# Reading a nanobody interface with a sulfur carrier protein

A phenylalanine on a target loop sits at the centre of this site, surrounded by nanobody side chains. The target is the molybdopterin synthase sulfur carrier subunit from Staphylococcaceae, and the binder is a 115-residue nanobody (VHH). Every structure and binding effect described here is computed rather than measured.

Target sequence: MEIKVFASIKEKIGSDTIDLFVGDSITVGELKNHIFVDYPELDGEVFQVAKNESFVKDDEVVTSEDTVALIPPVSGG

Starting binder: QLQLVESGGGLVQAGGSMRLSCAASRNGDISLAGWHRQAPGKQRELVAKINGVGAYYADSVKGRFTISRDNTKNTVYLQMNSLKVEDTAVYYCAARLRGGRQAYWGQGTQVTVSS

Predicted complex (target, then binder):
Amino acid sequence: MEIKVFASIKEKIGSDTIDLFVGDSITVGELKNHIFVDYPELDGEVFQVAKNESFVKDDEVVTSEDTVALIPPVSGG
Amino acid sequence: QLQLVESGGGLVQAGGSMRLSCAASRNGDISLAGWHRQAPGKQRELVAKINGVGAYYADSVKGRFTISRDNTKNTVYLQMNSLKVEDTAVYYCAARLRGGRQAYWGQGTQVTVSS
Repeated sequence: MEIKVFASIKEKIGSDTIDLFVGDSITVGELKNHIFVDYPELDGEVFQVAKNESFVKDDEVVTSEDTVALIPPVSGG
Repeated sequence: QLQLVESGGGLVQAGGSMRLSCAASRNGDISLAGWHRQAPGKQRELVAKINGVGAYYADSVKGRFTISRDNTKNTVYLQMNSLKVEDTAVYYCAARLRGGRQAYWGQGTQVTVSS
């Protein structure tokens, strides 16, 4: 599943996308666990998950047909 | 580029065992390798994956399947025990190189479990 990444996550990965080894459908909570399995360099990063430009909670489902993004918090506010 | 070739699939009776192999075309820095499967009319699902730290298994296969790597042969294995009819699917090997963002996929191998 391809995931868009921004800011500090994009800088750590060196790309604006990551490719997770997950199925075509997954809950947001499980997705977060898989991010740290597939990309241990992201351990300790804080972010919210967006599905089709809307933030989603851990019990919601995302699919490979959705636009999924990891949005780090904006500092300074 | 990385090419992945699956082998070991076929027909097996329920309760039986089968070992899938995935040979990589080069001795590269594979940071993550895994197996996915897709049954007819269903979405593709993760079966198991392995990195430099440990392995992950889908709940449906925990205790029955084991993923392992042989870095000397550039090969990833999936040992499947206590097979069930619902394990019937095309199994795909996948791998990602260290520092790379692109995953590479094999063409798949059919596993058919008969009752």

Numbering runs sequentially along each chain and follows no antibody scheme. Every swap is in the binder and is made on the best design so far.

## 1. p.Tyr56Lys

Binder Tyr56, in CDR2, rests against and hydrogen-bonds to His34 on a target helix. Does p.Tyr56Lys strengthen the binder's predicted hold?

Prediction: No, binding gets weaker, and the starting design stays. The variant cannot be placed reliably on the target. A flexible lysine probably cannot replace the flat ring and hydroxyl that tyrosine offers the histidine.

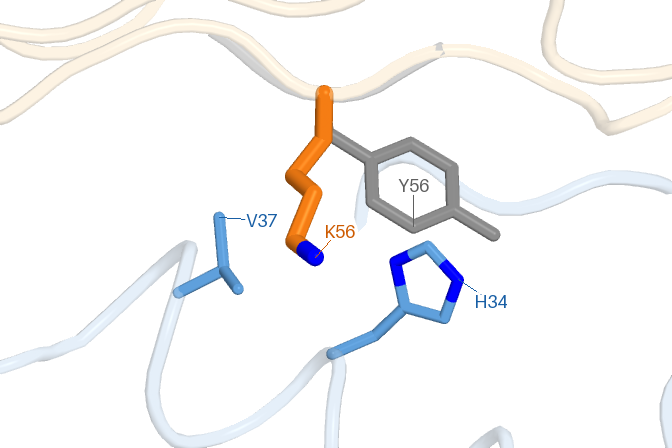
The p.Tyr56Lys variant is laid onto the earlier pose near target His34 and Val37, with the old side chain gray, the new one orange and target residues blue. The close-ups each come from a single predicted structure, whose polar contacts are dashed; the text goes by what most predictions agree on, which may be fewer bonds.

## 2. p.Asn51Met

Binder Asn51, in CDR2, hydrogen-bonds to the backbone of target Val37. If you are considering p.Asn51Met, should you expect better or worse binding?

Prediction: Much worse, so asparagine stays. No dependable pose emerges. Methionine is longer and lacks the amide that donates this bond, so both size and chemistry may count against it.

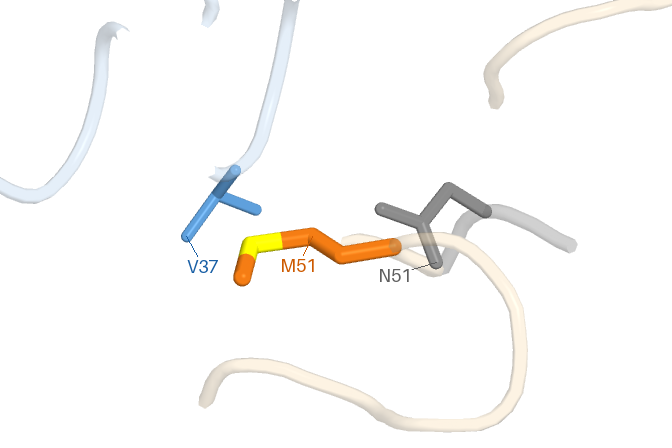
The p.Asn51Met variant is laid onto the earlier pose beside target Val37.

## 3. p.Arg101Thr

Binder Arg101, in CDR3, touches and hydrogen-bonds to target Ser15. Should you worry that p.Arg101Thr might wreck predicted binding?

Prediction: No, it should enhance binding, and the swap is carried forward. Thr101 nestles against target Ile13, Ser15 and Ile18, while its backbone hydrogen-bonds to target Tyr39 and the Asp19 backbone. Binder Ala103 also engages target Asp19, and binder Arg96 reaches target Phe21, although binder Lys49 loses its packing against target Asp38. The compact, strand-favoring threonine may help CDR3 lie along the target strand.

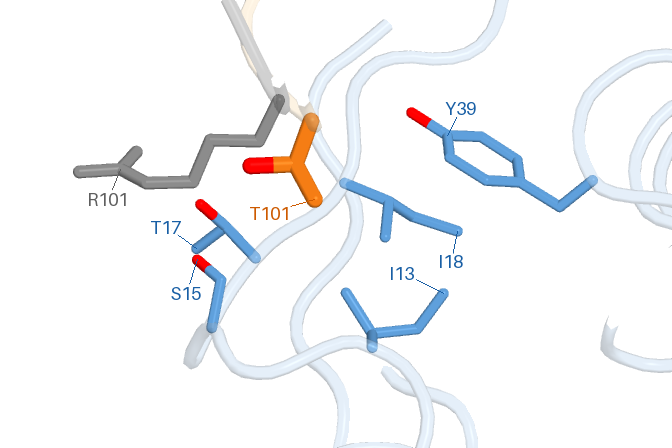
The p.Arg101Thr swap is shown with target Ile13, Ser15, Thr17, Ile18 and Tyr39.

## 4. p.Ser31Ala/p.Ala33Met

In the binder's CDR1, Ser31 has no lasting target contact and Ala33 only grazes target Phe21. Is predicted binding diminished by p.Ser31Ala/p.Ala33Met?

Prediction: No, it is enhanced, and both swaps are kept. Ala31 still lacks a steady partner, and Met33 still just grazes the ring. Binder Arg96 gains a hydrogen bond to target Tyr39, suggesting an indirect effect, but neither swap can take the credit alone.

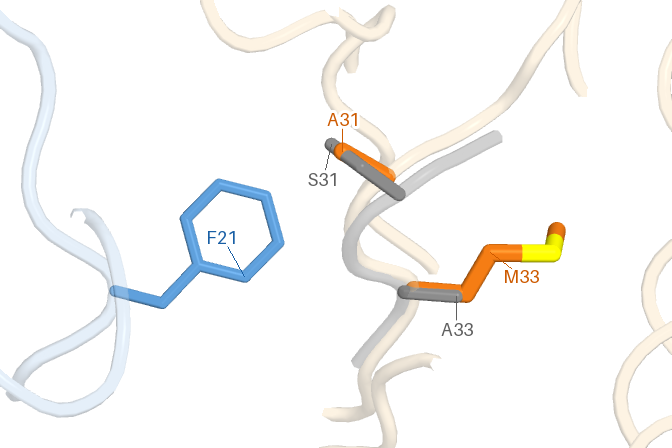
The p.Ser31Ala/p.Ala33Met swaps are shown with target Phe21.

## 5. p.Gly28Ala/p.Gln102His

Binder Gly28, in CDR1, has no steady target partner, and Gln102, in CDR3, brushes target Asp19. Does p.Gly28Ala/p.Gln102His strengthen the modelled hold?

Prediction: Yes, it strengthens binding, and this becomes the best design so far. Ala28 and His102 engage the target no more than their predecessors, though binder Lys49 now leans on target Phe21. Contacts at the swapped positions do not explain the gain.

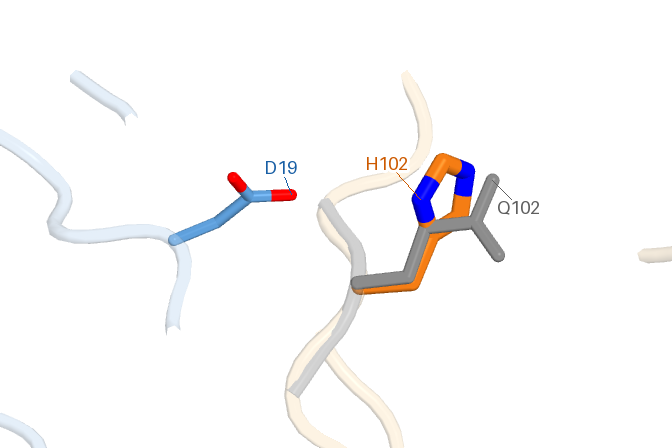
The p.Gln102His swap is shown with target Asp19.

## 6. p.Leu32Phe

Binder Leu32, in CDR1, fits against target Phe21 and Asp38. Would you expect p.Leu32Phe to bind better or worse than the best design so far?

Prediction: Far worse; binding drops sharply and leucine stays. The variant has no trustworthy pose. A rigid aromatic ring may be too bulky for the space leucine fills.

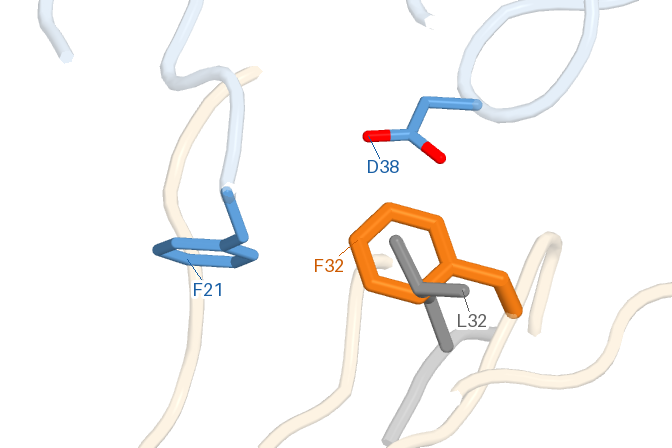
The p.Leu32Phe swap is shown with target Phe21 and Asp38.

## 7. p.Arg96Ile/p.Gly100Leu

In CDR3, binder Arg96 lies against target Phe21 and Tyr39 and hydrogen-bonds to the Asp38 backbone. Binder Gly100 skims target Tyr39. Is there reason to fear for predicted binding with p.Arg96Ile/p.Gly100Leu?

Prediction: Yes, binding is expected to worsen greatly, and the pair is dropped. The binder docks differently, with Ile96 against target Asn33 and Val37, and Leu100 just reaching target Asn33. Losing arginine's reach or glycine's flexibility could be responsible.

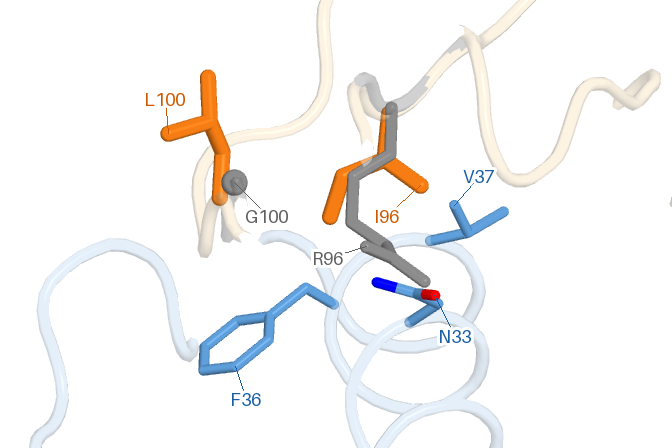
The p.Arg96Ile/p.Gly100Leu swaps appear near target Asn33, Phe36 and Val37, with the old binder laid onto the new pose.

## 8. p.Leu32Ile/p.Met33Gly

Binder Leu32 contacts target Phe21 and Asp38, while its CDR1 neighbor Met33 hardly meets that phenylalanine. Is modelled binding diminished in the p.Leu32Ile/p.Met33Gly variant?

Prediction: Yes, it is diminished, and neither swap is kept. Ile32 retains both partners, but binder Tyr56 loses its hydrogen bond to target His34. Altered branching or a looser backbone at glycine might disturb the fit.

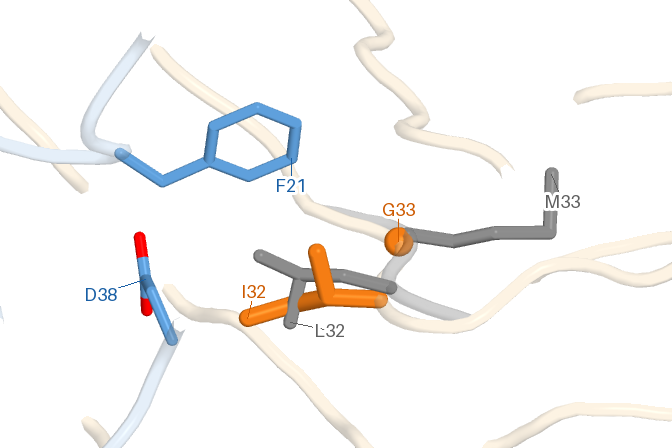
The p.Leu32Ile/p.Met33Gly swaps are shown with target Phe21 and Asp38.

## 9. p.Met33Arg/p.Arg96Leu

Binder Met33 brushes target Phe21, whereas binder Arg96 engages that ring, target Tyr39 and the Asp38 backbone. Does p.Met33Arg/p.Arg96Leu tighten the predicted grip?

Prediction: No, binding gets much weaker, and the pair is discarded. In a different pose, Arg33 has no stable contact and Leu96 meets target Asn33 and Phe36. Both designs lacking Arg96 dock differently, which suggests that it orients the binder, although neither isolates it.

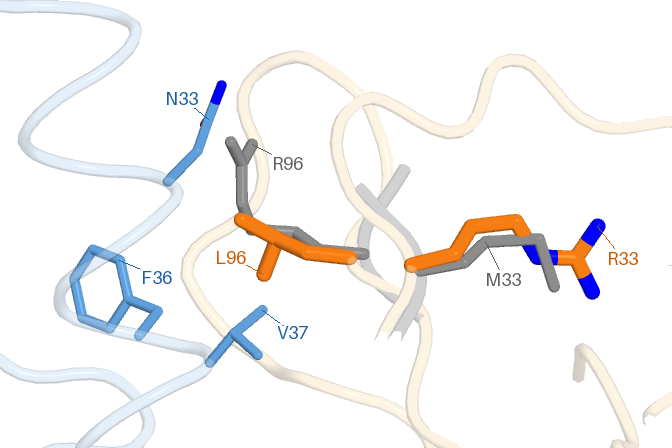
The p.Met33Arg/p.Arg96Leu swaps appear near target Asn33, Phe36 and Val37, with the old binder laid onto the new pose.

## 10. p.Leu97Glu/p.Thr101Tyr

Binder Leu97, in CDR3, makes no consistent target contact. In the best design so far, binder Thr101 touches target Ile18 and hydrogen-bonds to the backbones of target Thr17 and Asp19. Before ordering p.Leu97Glu/p.Thr101Tyr, should you expect better or worse binding?

Prediction: Worse; binding drops and the pair is set aside. Glu97 finds no steady partner. Tyr101 keeps the Asp19 backbone bond, covers target Ile13, Ser15 and Ile18, and bonds through its backbone to target Tyr39. The Thr17 bond disappears, as does the bond between binder Tyr56 and target His34. These losses may outweigh the added packing, but either swap could be responsible.

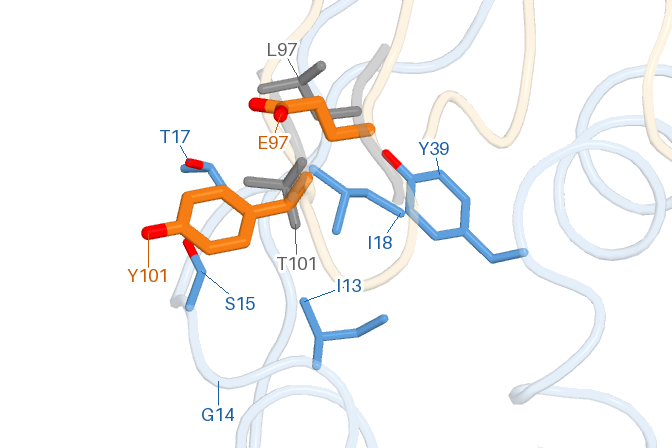
The p.Leu97Glu/p.Thr101Tyr swaps are shown with target Ile13, Gly14, Ser15, Thr17, Ile18 and Tyr39.

## 11. p.Lys49Val

Binder Lys49, in CDR2, forms a salt bridge with target Asp38, hydrogen-bonds to target His34 and the Phe21 backbone, and rests against Phe21. Should you worry about predicted binding with p.Lys49Val?

Prediction: Yes, binding should worsen severely, so lysine stays. No reliable pose is found. Short, uncharged valine can supply neither the salt bridge nor the side-chain hydrogen bonds, which probably explains the loss.

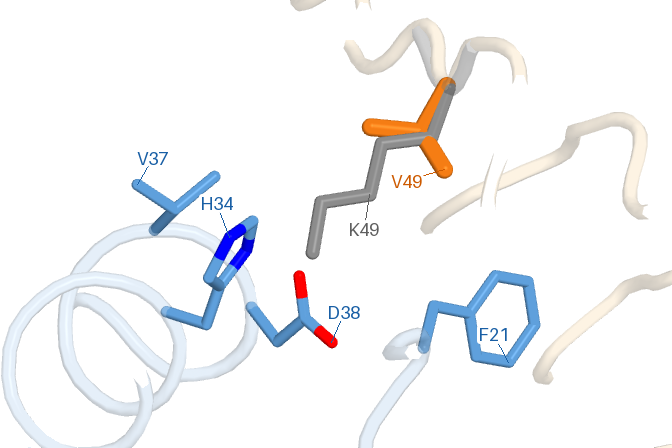
The p.Lys49Val variant is laid onto the earlier pose near target Phe21, His34, Val37 and Asp38.

## 12. p.Leu32Val/p.Thr101Tyr

Binder Leu32 touches target Phe21 and Asp38, and binder Thr101 lies along target Thr17, Ile18 and Asp19. Is computed binding diminished by p.Leu32Val/p.Thr101Tyr?

Prediction: Yes, greatly, and neither swap is retained. Val32 reaches Phe21 but not Asp38. Tyr101 meets target Ile13, Ser15 and Ile18, keeping the Asp19 bond but not the Thr17 bond. Binder Lys49 stops packing against target Phe21, and binder Tyr56 loses its bond to target His34. The damage may therefore extend beyond the swapped positions.

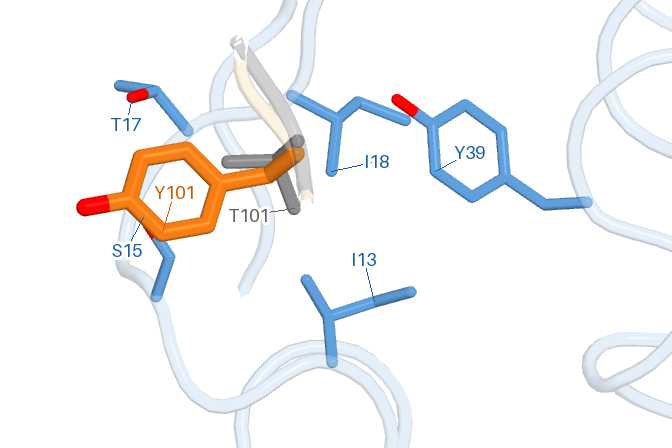
The p.Thr101Tyr swap is shown with target Ile13, Ser15, Thr17, Ile18 and Tyr39.

## 13. p.Asn51Ser/p.His102Gln

Binder Asn51 now only skims target Val37, as binder His102 does target Asp19. Does p.Asn51Ser/p.His102Gln strengthen predicted binding?

Prediction: No, binding gets far weaker, and the pair is dropped. The pose shifts, with Ser51 bonding to the Val37 backbone and touching target Pro40. Other contacts form around those two residues, but binder Leu32 leaves target Phe21, binder His36 loses its bond to target Val22, and binder Gln43 leaves target Asp24. Slipping off that loop probably costs more than the new contacts repay.

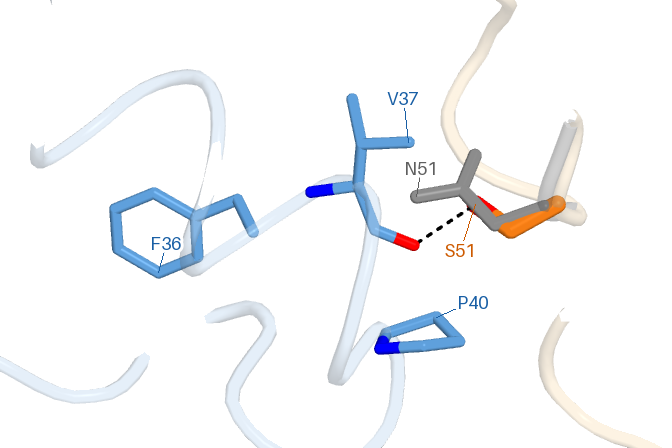
The p.Asn51Ser swap appears near target Phe36, Val37 and Pro40, with the old binder laid onto the new pose.

## 14. p.Thr101Phe/p.Ala103Leu

Binder Thr101 follows the target strand from Thr17 to Asp19. Binder Ala103 touches target Asp19 and Phe21 and bonds to Asp19 through its backbone. Is p.Thr101Phe/p.Ala103Leu expected to bind better or worse?

Prediction: Worse, so the best design so far stands. Leu103 keeps alanine's contacts. Phe101 meets target Ile13, Ser15 and Ile18, and its backbone bonds to target Asp19 and Tyr39, but the Thr17 bond is gone. Binder Arg96 also comes away from target Phe21, perhaps because the larger side chains crowd CDR3.

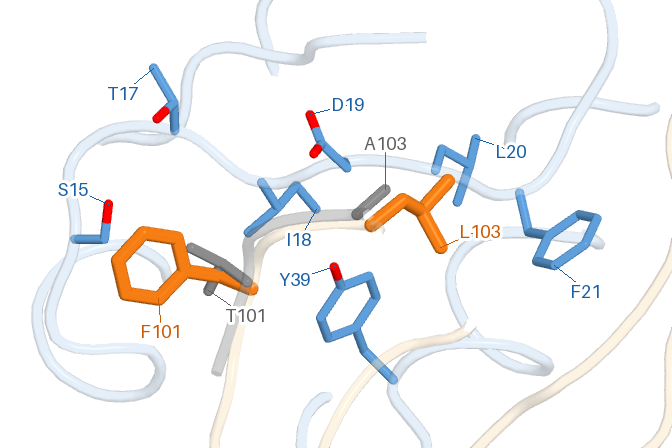
The p.Thr101Phe/p.Ala103Leu swaps are shown with target Ser15, Thr17, Ile18, Asp19, Leu20, Phe21 and Tyr39.

## 15. p.Lys49Tyr/p.Ala95Ile

Binder Lys49 links target Phe21, His34 and Asp38, while Ala95, in CDR3, scarcely touches Phe21. Might p.Lys49Tyr/p.Ala95Ile wreck modelled binding?

Prediction: Yes, a large loss is expected, and the pair is rejected. The variant has no dependable placement. As with valine, removing lysine's charge is a plausible cause, though the added bulk of Ile95 may contribute.

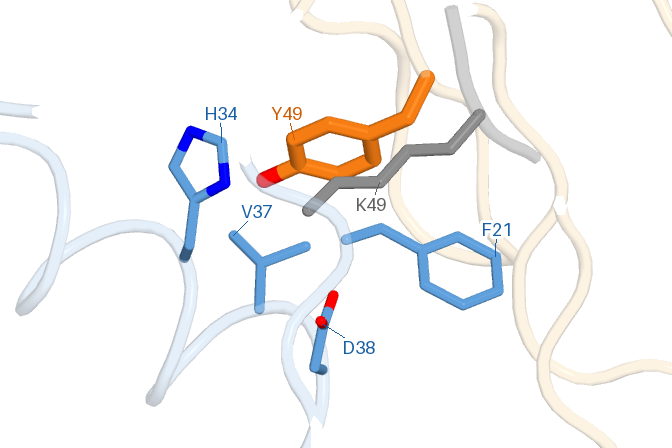
The p.Lys49Tyr swap is shown with target Phe21, His34, Val37 and Asp38.

## 16. p.Leu32Val

Binder Leu32 spans target Phe21 and Asp38. Is predicted binding diminished by p.Leu32Val alone?

Prediction: Yes, sharply, and leucine stays. Val32 touches only Phe21. Binder Leu46 loses contact with that ring, and binder His36 and Tyr56 lose their bonds to target Val22 and His34, respectively. Valine seems too short, and the phenylalanine result suggests that the position needs a particular shape as well as hydrophobicity.

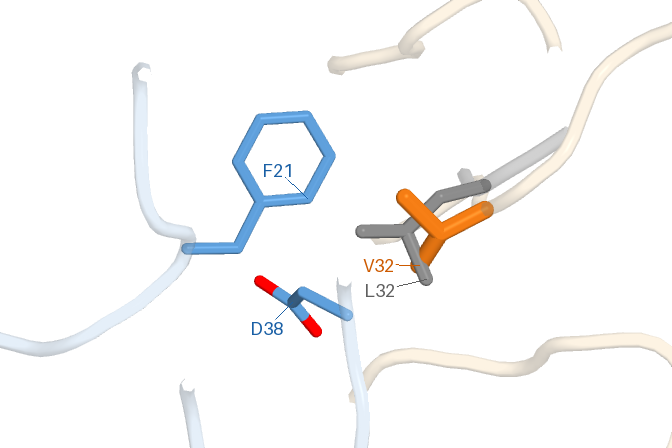
The p.Leu32Val swap is shown with target Phe21 and Asp38.

## 17. p.Gly34Trp/p.Asn51Phe

Binder Gly34, in CDR1, makes marginal contact with target Phe21, as binder Asn51 does with target Val37. Does p.Gly34Trp/p.Asn51Phe strengthen the computed hold?

Prediction: No, binding gets much weaker, and neither swap is kept. Without a reliable pose the reason is uncertain, but large rings may overfill the space between the proteins.

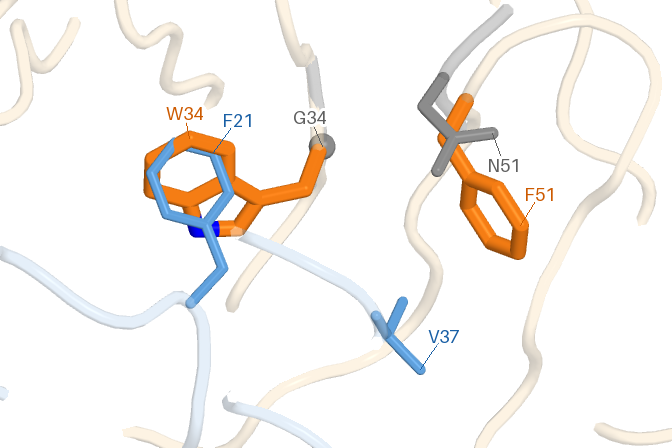
The p.Gly34Trp/p.Asn51Phe variant is laid onto the earlier pose near target Phe21 and Val37.

## What the predictions favor

Design 5 is the best overall and is predicted to bind far better than the start. It carries p.Gly28Ala/p.Ser31Ala/p.Ala33Met/p.Arg101Thr/p.Gln102His.

Final binder: QLQLVESGGGLVQAGGSMRLSCAASRNADIALMGWHRQAPGKQRELVAKINGVGAYYADSVKGRFTISRDNTKNTVYLQMNSLKVEDTAVYYCAARLRGGTHAYWGQGTQVTVSS

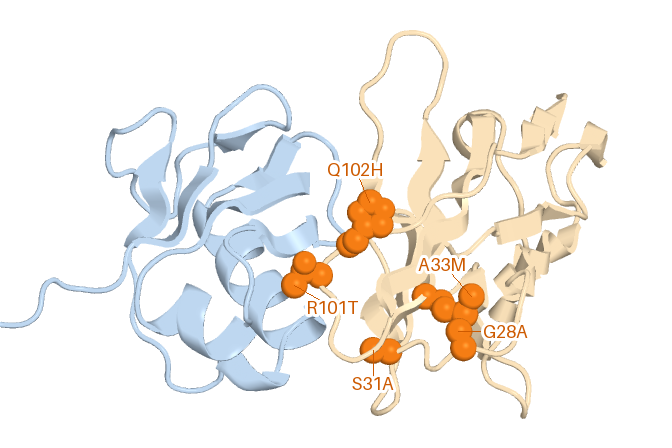
The final complex shows the target in pale blue and the binder in pale orange, with side chains that differ from the start as orange spheres.

The predictions favor surrounding target Phe21 with binder Leu32, His36, Leu46, Ala94 and Ala103, together with the long side chains of Lys49 and Arg96. Framework His36, Gln43 and Arg44 hold the adjoining target loop at Val22 and Asp24, although no swap tests them.

Toward the target helix, they favor leucine's shape at binder position 32, a positive lysine at 49, tyrosine's ring and hydroxyl at 56, a small amide at 51 and probably arginine at 96. Along the target strand, they favor a compact, polar threonine at binder position 101, with backbone pairing to target Asp19.

They argue against resizing binder Leu32, replacing Lys49 or Arg96 with uncharged side chains, and trading the hold on the target's Phe21 loop for contacts elsewhere. Bulky rings at binder positions 34, 51 and 101 also look unfavorable, though that evidence comes only from paired swaps.